Engineer: The target is small ribosomal subunit protein bS6: MRSYEIMFAINPQLEDKELDSLLDKVKKLITEAKGEITKTNKWGKRKLAYEIKDFTDAIYVVLNFSVDEKIIAELERVIKLEERVIRYLLTLKDKEKIQNKDS

The starting binder is a nanobody: EVQLVESGGGLVQPGGSLRLSCAASRFTISLYTMYWVRQAPGKGLEWVSEISFDGSTTKYPDSVKGRFTISRDNAKNTLYLQMNSLRPEDTAVYYCAAIPALAEPSHNPDDFDYRGQGTLVTVSS

Predicted structure:
Amino acid sequence: MRSYEIMFAINPQLEDKELDSLLDKVKKLITEAKGEITKTNKWGKRKLAYEIKDFTDAIYVVLNFSVDEKIIAELERVIKLEERVIRYLLTLKDKEKIQNKDS
Amino acid sequence: EVQLVESGGGLVQPGGSLRLSCAASRFTISLYTMYWVRQAPGKGLEWVSEISFDGSTTKYPDSVKGRFTISRDNAKNTLYLQMNSLRPEDTAVYYCAAIPALAEPSHNPDDFDYRGQGTLVTVSS
């Protein structure tokens, strides 16, 4: 069980209801795998740093979650097939280097 | 809900130095362009530094360039501001702020997300 944070840049034309449905799809994959959603942070619409797939804007959402590492490959596979997601960044909050070396 | 905690402020004489820290919880700074912003008494917000998500790019306004240094330690989830050669006009509450790394950077403080209470820096003889 490891902690992750994922940032989505999402099609800026999605209405709130569609956005929530997309997020629920992703969250369901995590919770069905016995993971936990710890935080959802909606940043709203902002310009992209550069044009991606003909988009100049995106809706940004960040999820914090924990799940077994084995689930990450399936999660990324599903996200990569999702046309409403323009881009994502996934990061591992690695805790295996707990600072027991302080002496 | 507070997700960013600024610290390191205090009273310092002109010409002195302080190092500010911004500790993030439930907020992974490696996904964000990070900023320091200040608000002097009776004035609006002013950005004072920018650092890209991986630390490769830093930017400063002319008012602090050469005196302030922003840095980040993504492994410790902490942002820093080293302030040298402090002047009375640097007196302000200092905040750390963020924009998603995939989004366009900005120097307009109205575009930033603020999640902390700030830390007070007073520069006075």

How does it sit?

Analyst: All structures and outcomes here are computed; no binder was made or measured. Numbering is sequential along each chain, not an antibody scheme.

The nanobody lies across the target's strands. From CDR1, T28 hydrogen-bonds to target E5, and L31 rests on E5, M7, L89 and T91. CDR3 covers target M7, W43 and Y60 and pairs its backbone with K47 and A49.

Engineer: What about T28N with T57S in the binder?

Analyst: T28 holds target E5 through both backbone and side chain, while T57 in CDR2 has no stable contact. Predicted affinity falls, so the starting design remains the current lead. The candidate cannot be placed reliably, leaving the cause unclear.

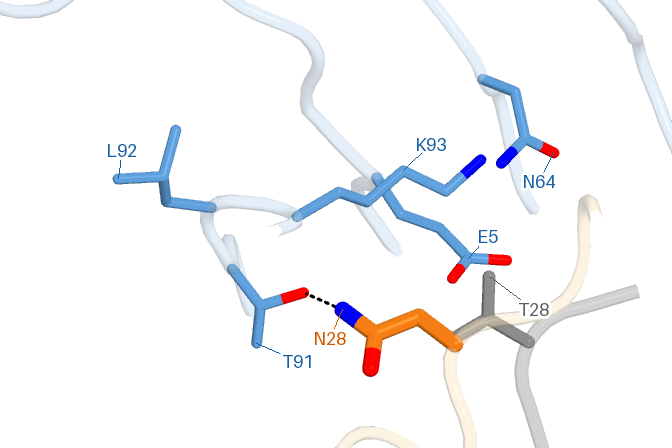
Binder T28N near target E5, T91 and K93, with the old side chain gray, the new one orange and target residues blue. These views use one predicted model apiece and draw its polar contacts as dashes; the text follows the consensus of the predictions, so the two can differ.

Engineer: And E104Q?

Analyst: E104 in CDR3 lies against target K47, their backbones hydrogen-bonded. Predicted affinity is essentially unchanged, and the mutation is not kept. Glutamine makes the same contacts, suggesting that the negative charge adds little.

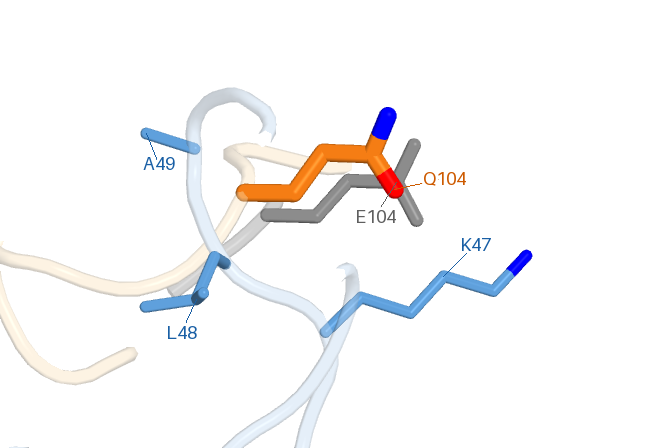
Binder E104Q beside target K47, L48 and A49.

Engineer: What does P100L do?

Analyst: P100 in CDR3 sits on target M7, W43, R46 and Y60. The mutation is predicted to improve binding, and this becomes the current lead. Leucine keeps all those partners but R46, and the pose shifts. Binder F53, P105 and Y114 now reach target L89, A49 and W43 respectively, while CDR1 gives up some packing. A larger, more flexible hydrophobic residue may seat the loop better.

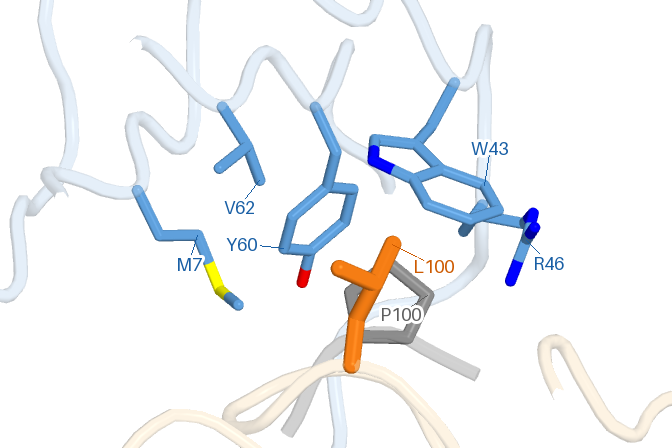
Binder P100L among target M7, W43, R46 and Y60.

Engineer: How about T28N with S30R?

Analyst: In the current lead, T28 bonds to target E5 and touches T91; S30 bonds to T91 and touches I98. Predicted affinity decreases, so both are dropped. R30 still bonds to T91, but N28 only grazes its neighbours. The lost E5 hydrogen bonds are a plausible cause, though neither mutation is isolated.

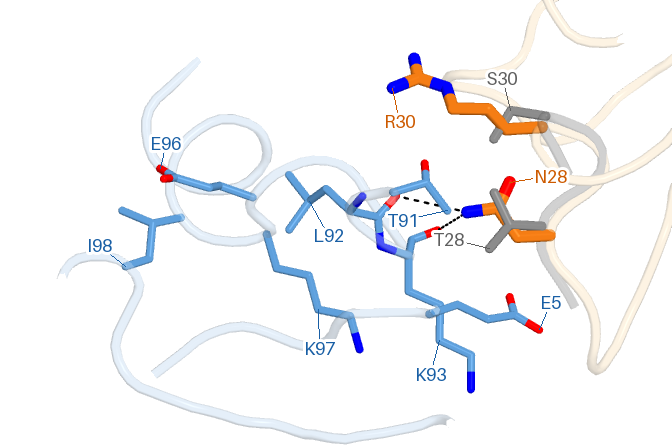
Binder T28N and S30R near target E5, T91 and I98.

Engineer: And I29R with D113Y?

Analyst: I29 in CDR1 has no consistent target contact. D113 in CDR3 touches target W43 and forms a salt bridge with R46. Predicted affinity falls steeply, and the current lead stays. No dependable pose emerges. Arginine might disturb CDR1's fold, or tyrosine might crowd W43, but both are guesses.

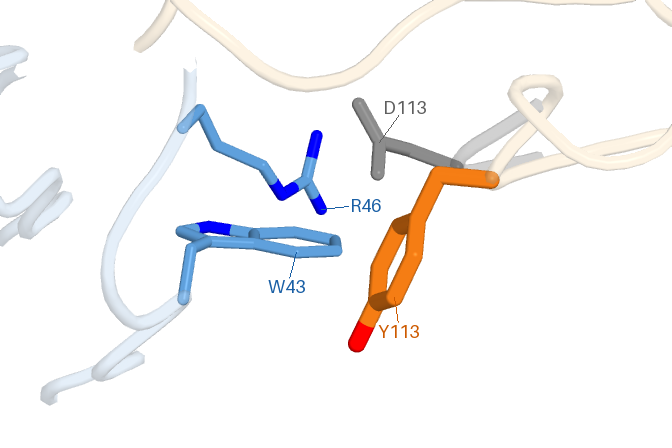
Binder D113Y laid onto the earlier design's pose, beside target W43 and R46.

Engineer: What about L102Y with E104Q?

Analyst: L102 in CDR3 touches target R87 and L89, and its backbone bonds to A49 and Y60. E104 still pairs with target K47. The modelled interface improves, and both mutations are carried forward. Y102 keeps A49, R87 and L89 and adds M7 and I52, while a backbone bond to Y60 now comes from binder A101. Q104's contacts match glutamate's. Since E104Q alone was neutral earlier, the ring's wider hydrophobic reach probably explains the gain.

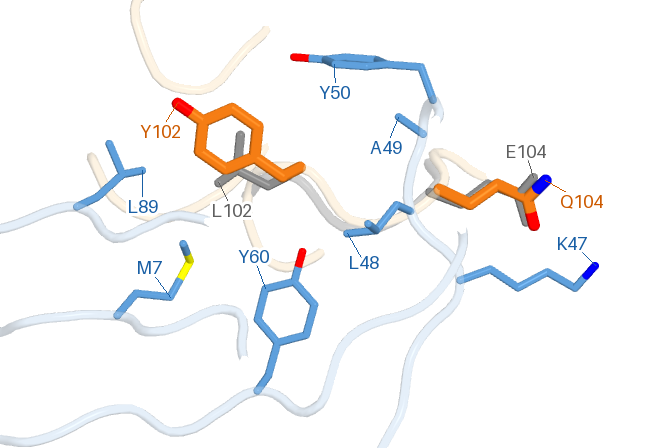
Binder L102Y and E104Q with target M7, K47, A49, Y60 and L89.

Engineer: And A101I, next door?

Analyst: A101 contributes that backbone bond to target Y60. The mutation is predicted to impair binding severely and is discarded. The candidate has no trustworthy pose; a bulky, branched side chain may simply not fit here.

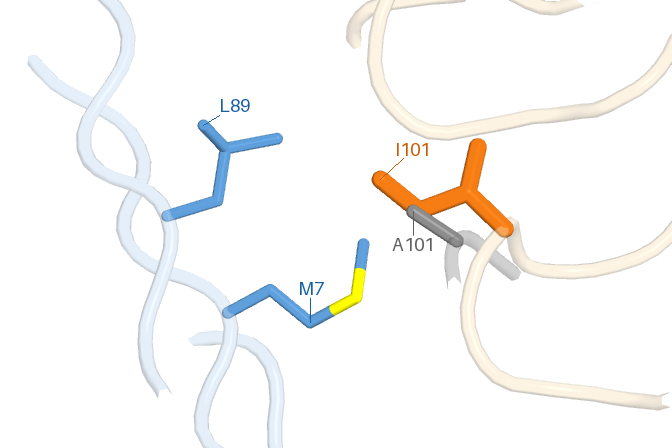
Binder A101I near target M7 and L89.

Engineer: How does F27V with D113A fare?

Analyst: F27 in CDR1 only brushes target E5, while D113 has its W43 contact and R46 salt bridge. Predicted affinity rises, making this the current lead. V27 remains marginal, A113 still touches W43, and binder A101 gains packing against target M7. The salt bridge appears dispensable. A small nonpolar residue may suit the tryptophan's surroundings, but either mutation could be responsible.

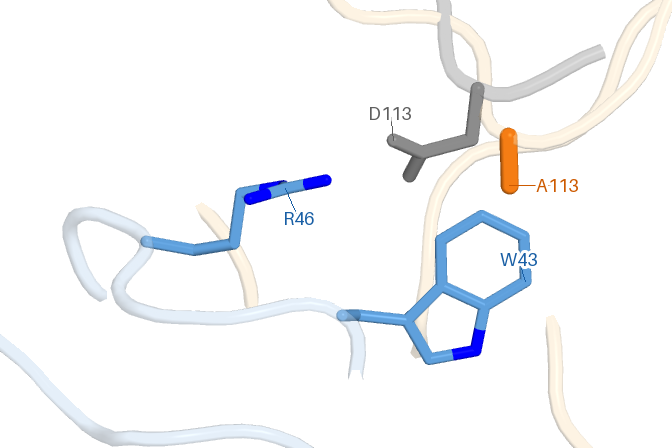
Binder D113A beside target W43 and R46.

Engineer: What about Y102E with A103V?

Analyst: Y102 lies against target M7, I52, R87 and L89. A103 touches target Y60 and bonds to it through the backbone. The modelled interface deteriorates sharply, so neither is kept. E102 gains a salt bridge with R87 and a hydrogen bond to Y60 but leaves M7 and L89. V103 touches R46 and Y60 without the backbone bond. The pose shifts, costing CDR1 hydrogen bonds to target E5 and T91. The new polar contacts apparently cannot repay these losses.

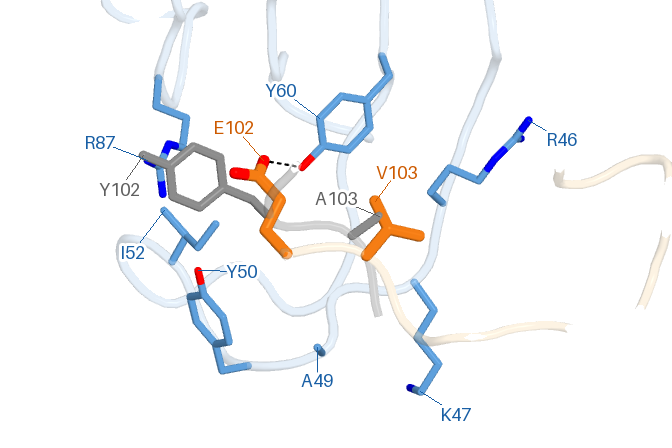
Binder Y102E and A103V among target R46, I52, Y60 and R87.

Engineer: And V27F with T28I?

Analyst: V27 hardly reaches target E5, whereas T28 bonds to it and rests on T91. Predicted affinity decreases, and the current lead stands. F27 is just as peripheral. I28 keeps the backbone bond and touches E5, T91 and K93, but has no hydroxyl to offer E5. That loss may matter, as may the restored phenylalanine.

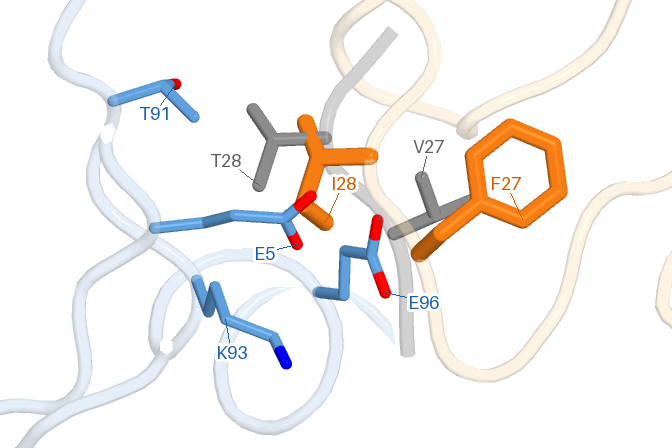
Binder T28I and V27F near target E5, T91 and K93.

Engineer: What happens with Y102R?

Analyst: The tyrosine spans target M7, I52, R87 and L89. Predicted affinity falls a long way, so Y102 stays. No reliable placement is found. A positive charge probably suits neither the hydrophobic patch nor nearby R87.

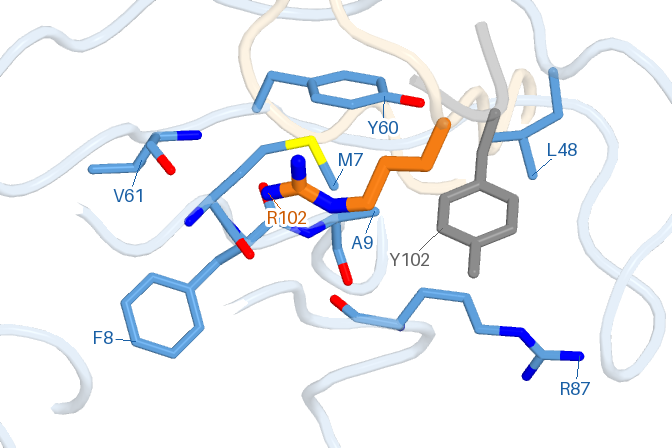
Binder Y102R laid onto the earlier design's pose, near target M7, Y60 and R87.

Engineer: How about T28N with L31F?

Analyst: T28 bonds to target E5, and L31 nestles among E5, M7, L89 and T91. The pair is predicted to impair binding greatly and is rejected. N28 bonds to T91 instead of E5. F31 adds target I6 and V62, but binder S30 loses its T91 bond and A101 its M7 contact. The larger ring may displace its neighbours, compounding the loss at E5.

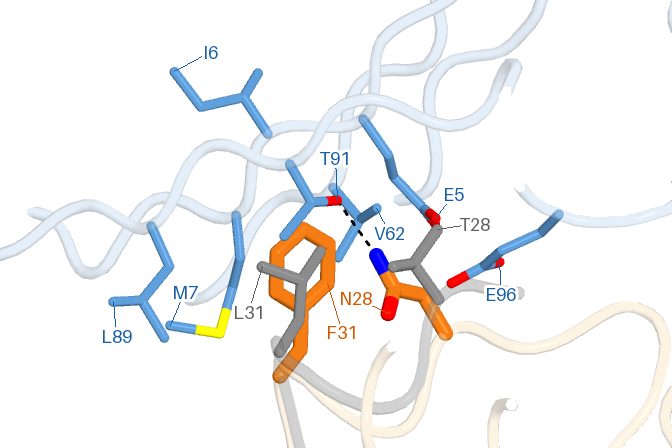
Binder L31F and T28N among target E5, I6, M7, V62 and T91.

Engineer: And A103S?

Analyst: A103 sits against target Y60 and bonds to it through the backbone. The modelled interface deteriorates, so alanine is retained. Serine makes the same contacts, which leaves the result unexplained. Partly burying a hydroxyl without a partner is one possibility.

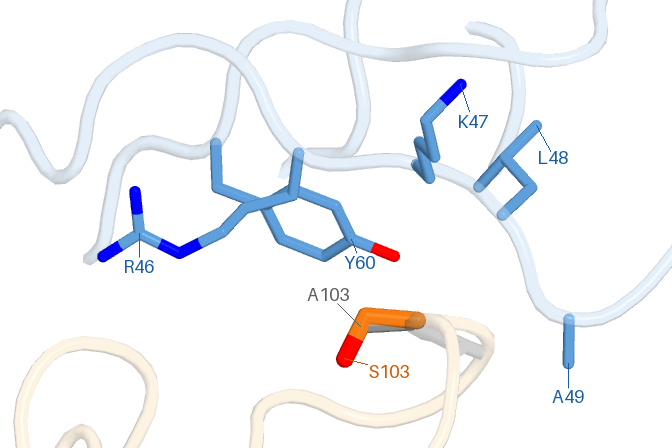
Binder A103S near target R46, L48 and Y60.

Engineer: What does Y102Q do?

Analyst: It replaces the ring that meets target M7, I52, R87 and L89. Predicted affinity decreases sharply, and the candidate is set aside. Its pose is uncertain, but glutamine is neutral, so losing hydrophobic surface seems costly even without adding charge.

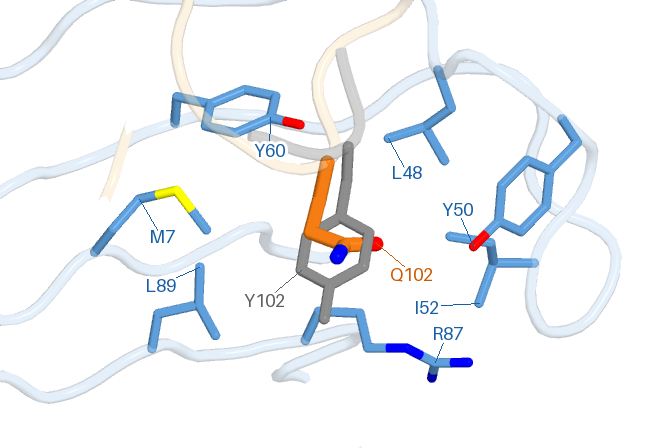
Binder Y102Q laid onto the earlier design's pose, among target M7, I52, R87 and L89.

Engineer: And V27F with Q104P?

Analyst: V27 skims target E5, and Q104 lies along K47, backbone bonded to backbone. Predicted affinity falls heavily, leaving the current lead in place. There is no convincing pose. Proline is the likelier culprit because it alters the backbone, though this pair cannot establish that.

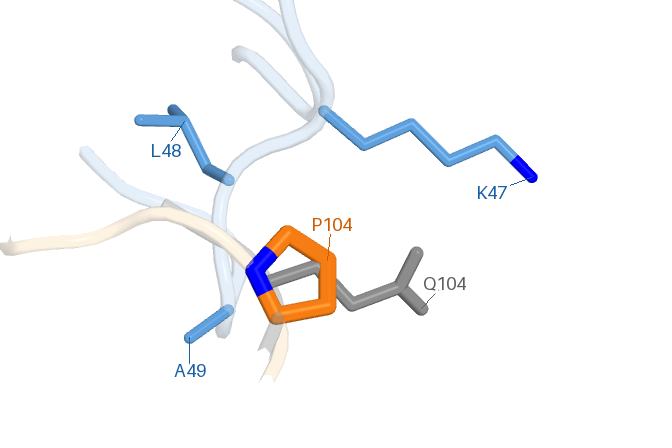
Binder Q104P beside target K47, L48 and A49.

Engineer: What about Q104P alone?

Analyst: The same pairing with target K47 is involved. This too is predicted to impair binding severely and is not kept. Again no pose is dependable, so proline suffices for the damage. It lacks an amide hydrogen and restricts the backbone, probably preventing the pairing that glutamate and glutamine both allow.

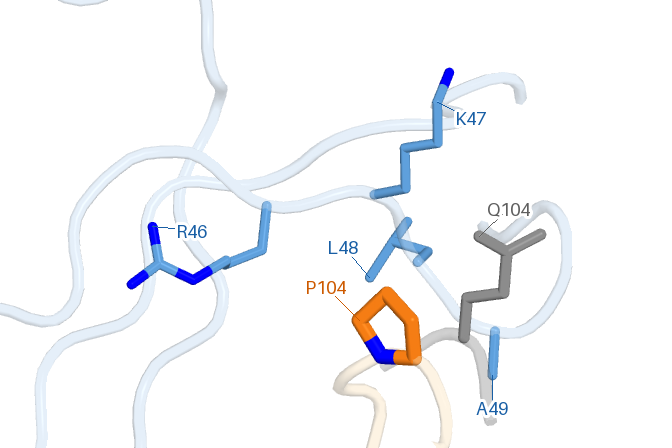
Binder Q104P with target R46, K47, L48 and A49.

Engineer: Which design comes out best overall?

Analyst: The one carrying F27V, P100L, L102Y, E104Q and D113A. Its predicted binding is far better than the starting design's, with moderate confidence in the modelled interface. Its sequence is: EVQLVESGGGLVQPGGSLRLSCAASRVTISLYTMYWVRQAPGKGLEWVSEISFDGSTTKYPDSVKGRFTISRDNAKNTLYLQMNSLRPEDTAVYYCAAILAYAQPSHNPDDFAYRGQGTLVTVSS

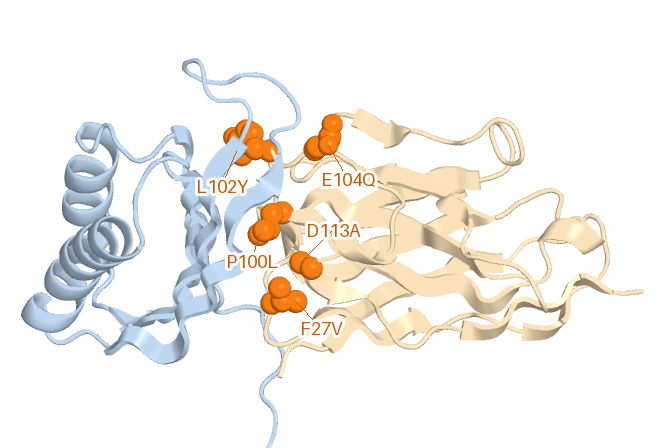
The whole final complex, with the target pale blue, the binder pale orange and side chains that differ from the start as orange spheres.

Engineer: So what does this target want from a binder?

Analyst: The predictions favor hydrophobic coverage from CDR3: leucine at binder position 100 over target M7, W43 and Y60, and tyrosine at 102 across M7, I52, R87 and L89. They favor alanines at 101 and 103, whose backbones bond to target Y60, and a residue at 104, such as glutamine or glutamate, that can pair with K47's backbone.

In CDR1 they favor keeping T28 and S30 for hydrogen bonds to target E5 and T91, and L31 for packing. That evidence comes from paired mutations, as does the preference for smaller residues at 27 and 113.

They disfavor charged residues or glutamine at 102, bulk at 101, serine at 103 and proline at 104. An added salt bridge or broader packing is not expected to help if established contacts are lost in exchange.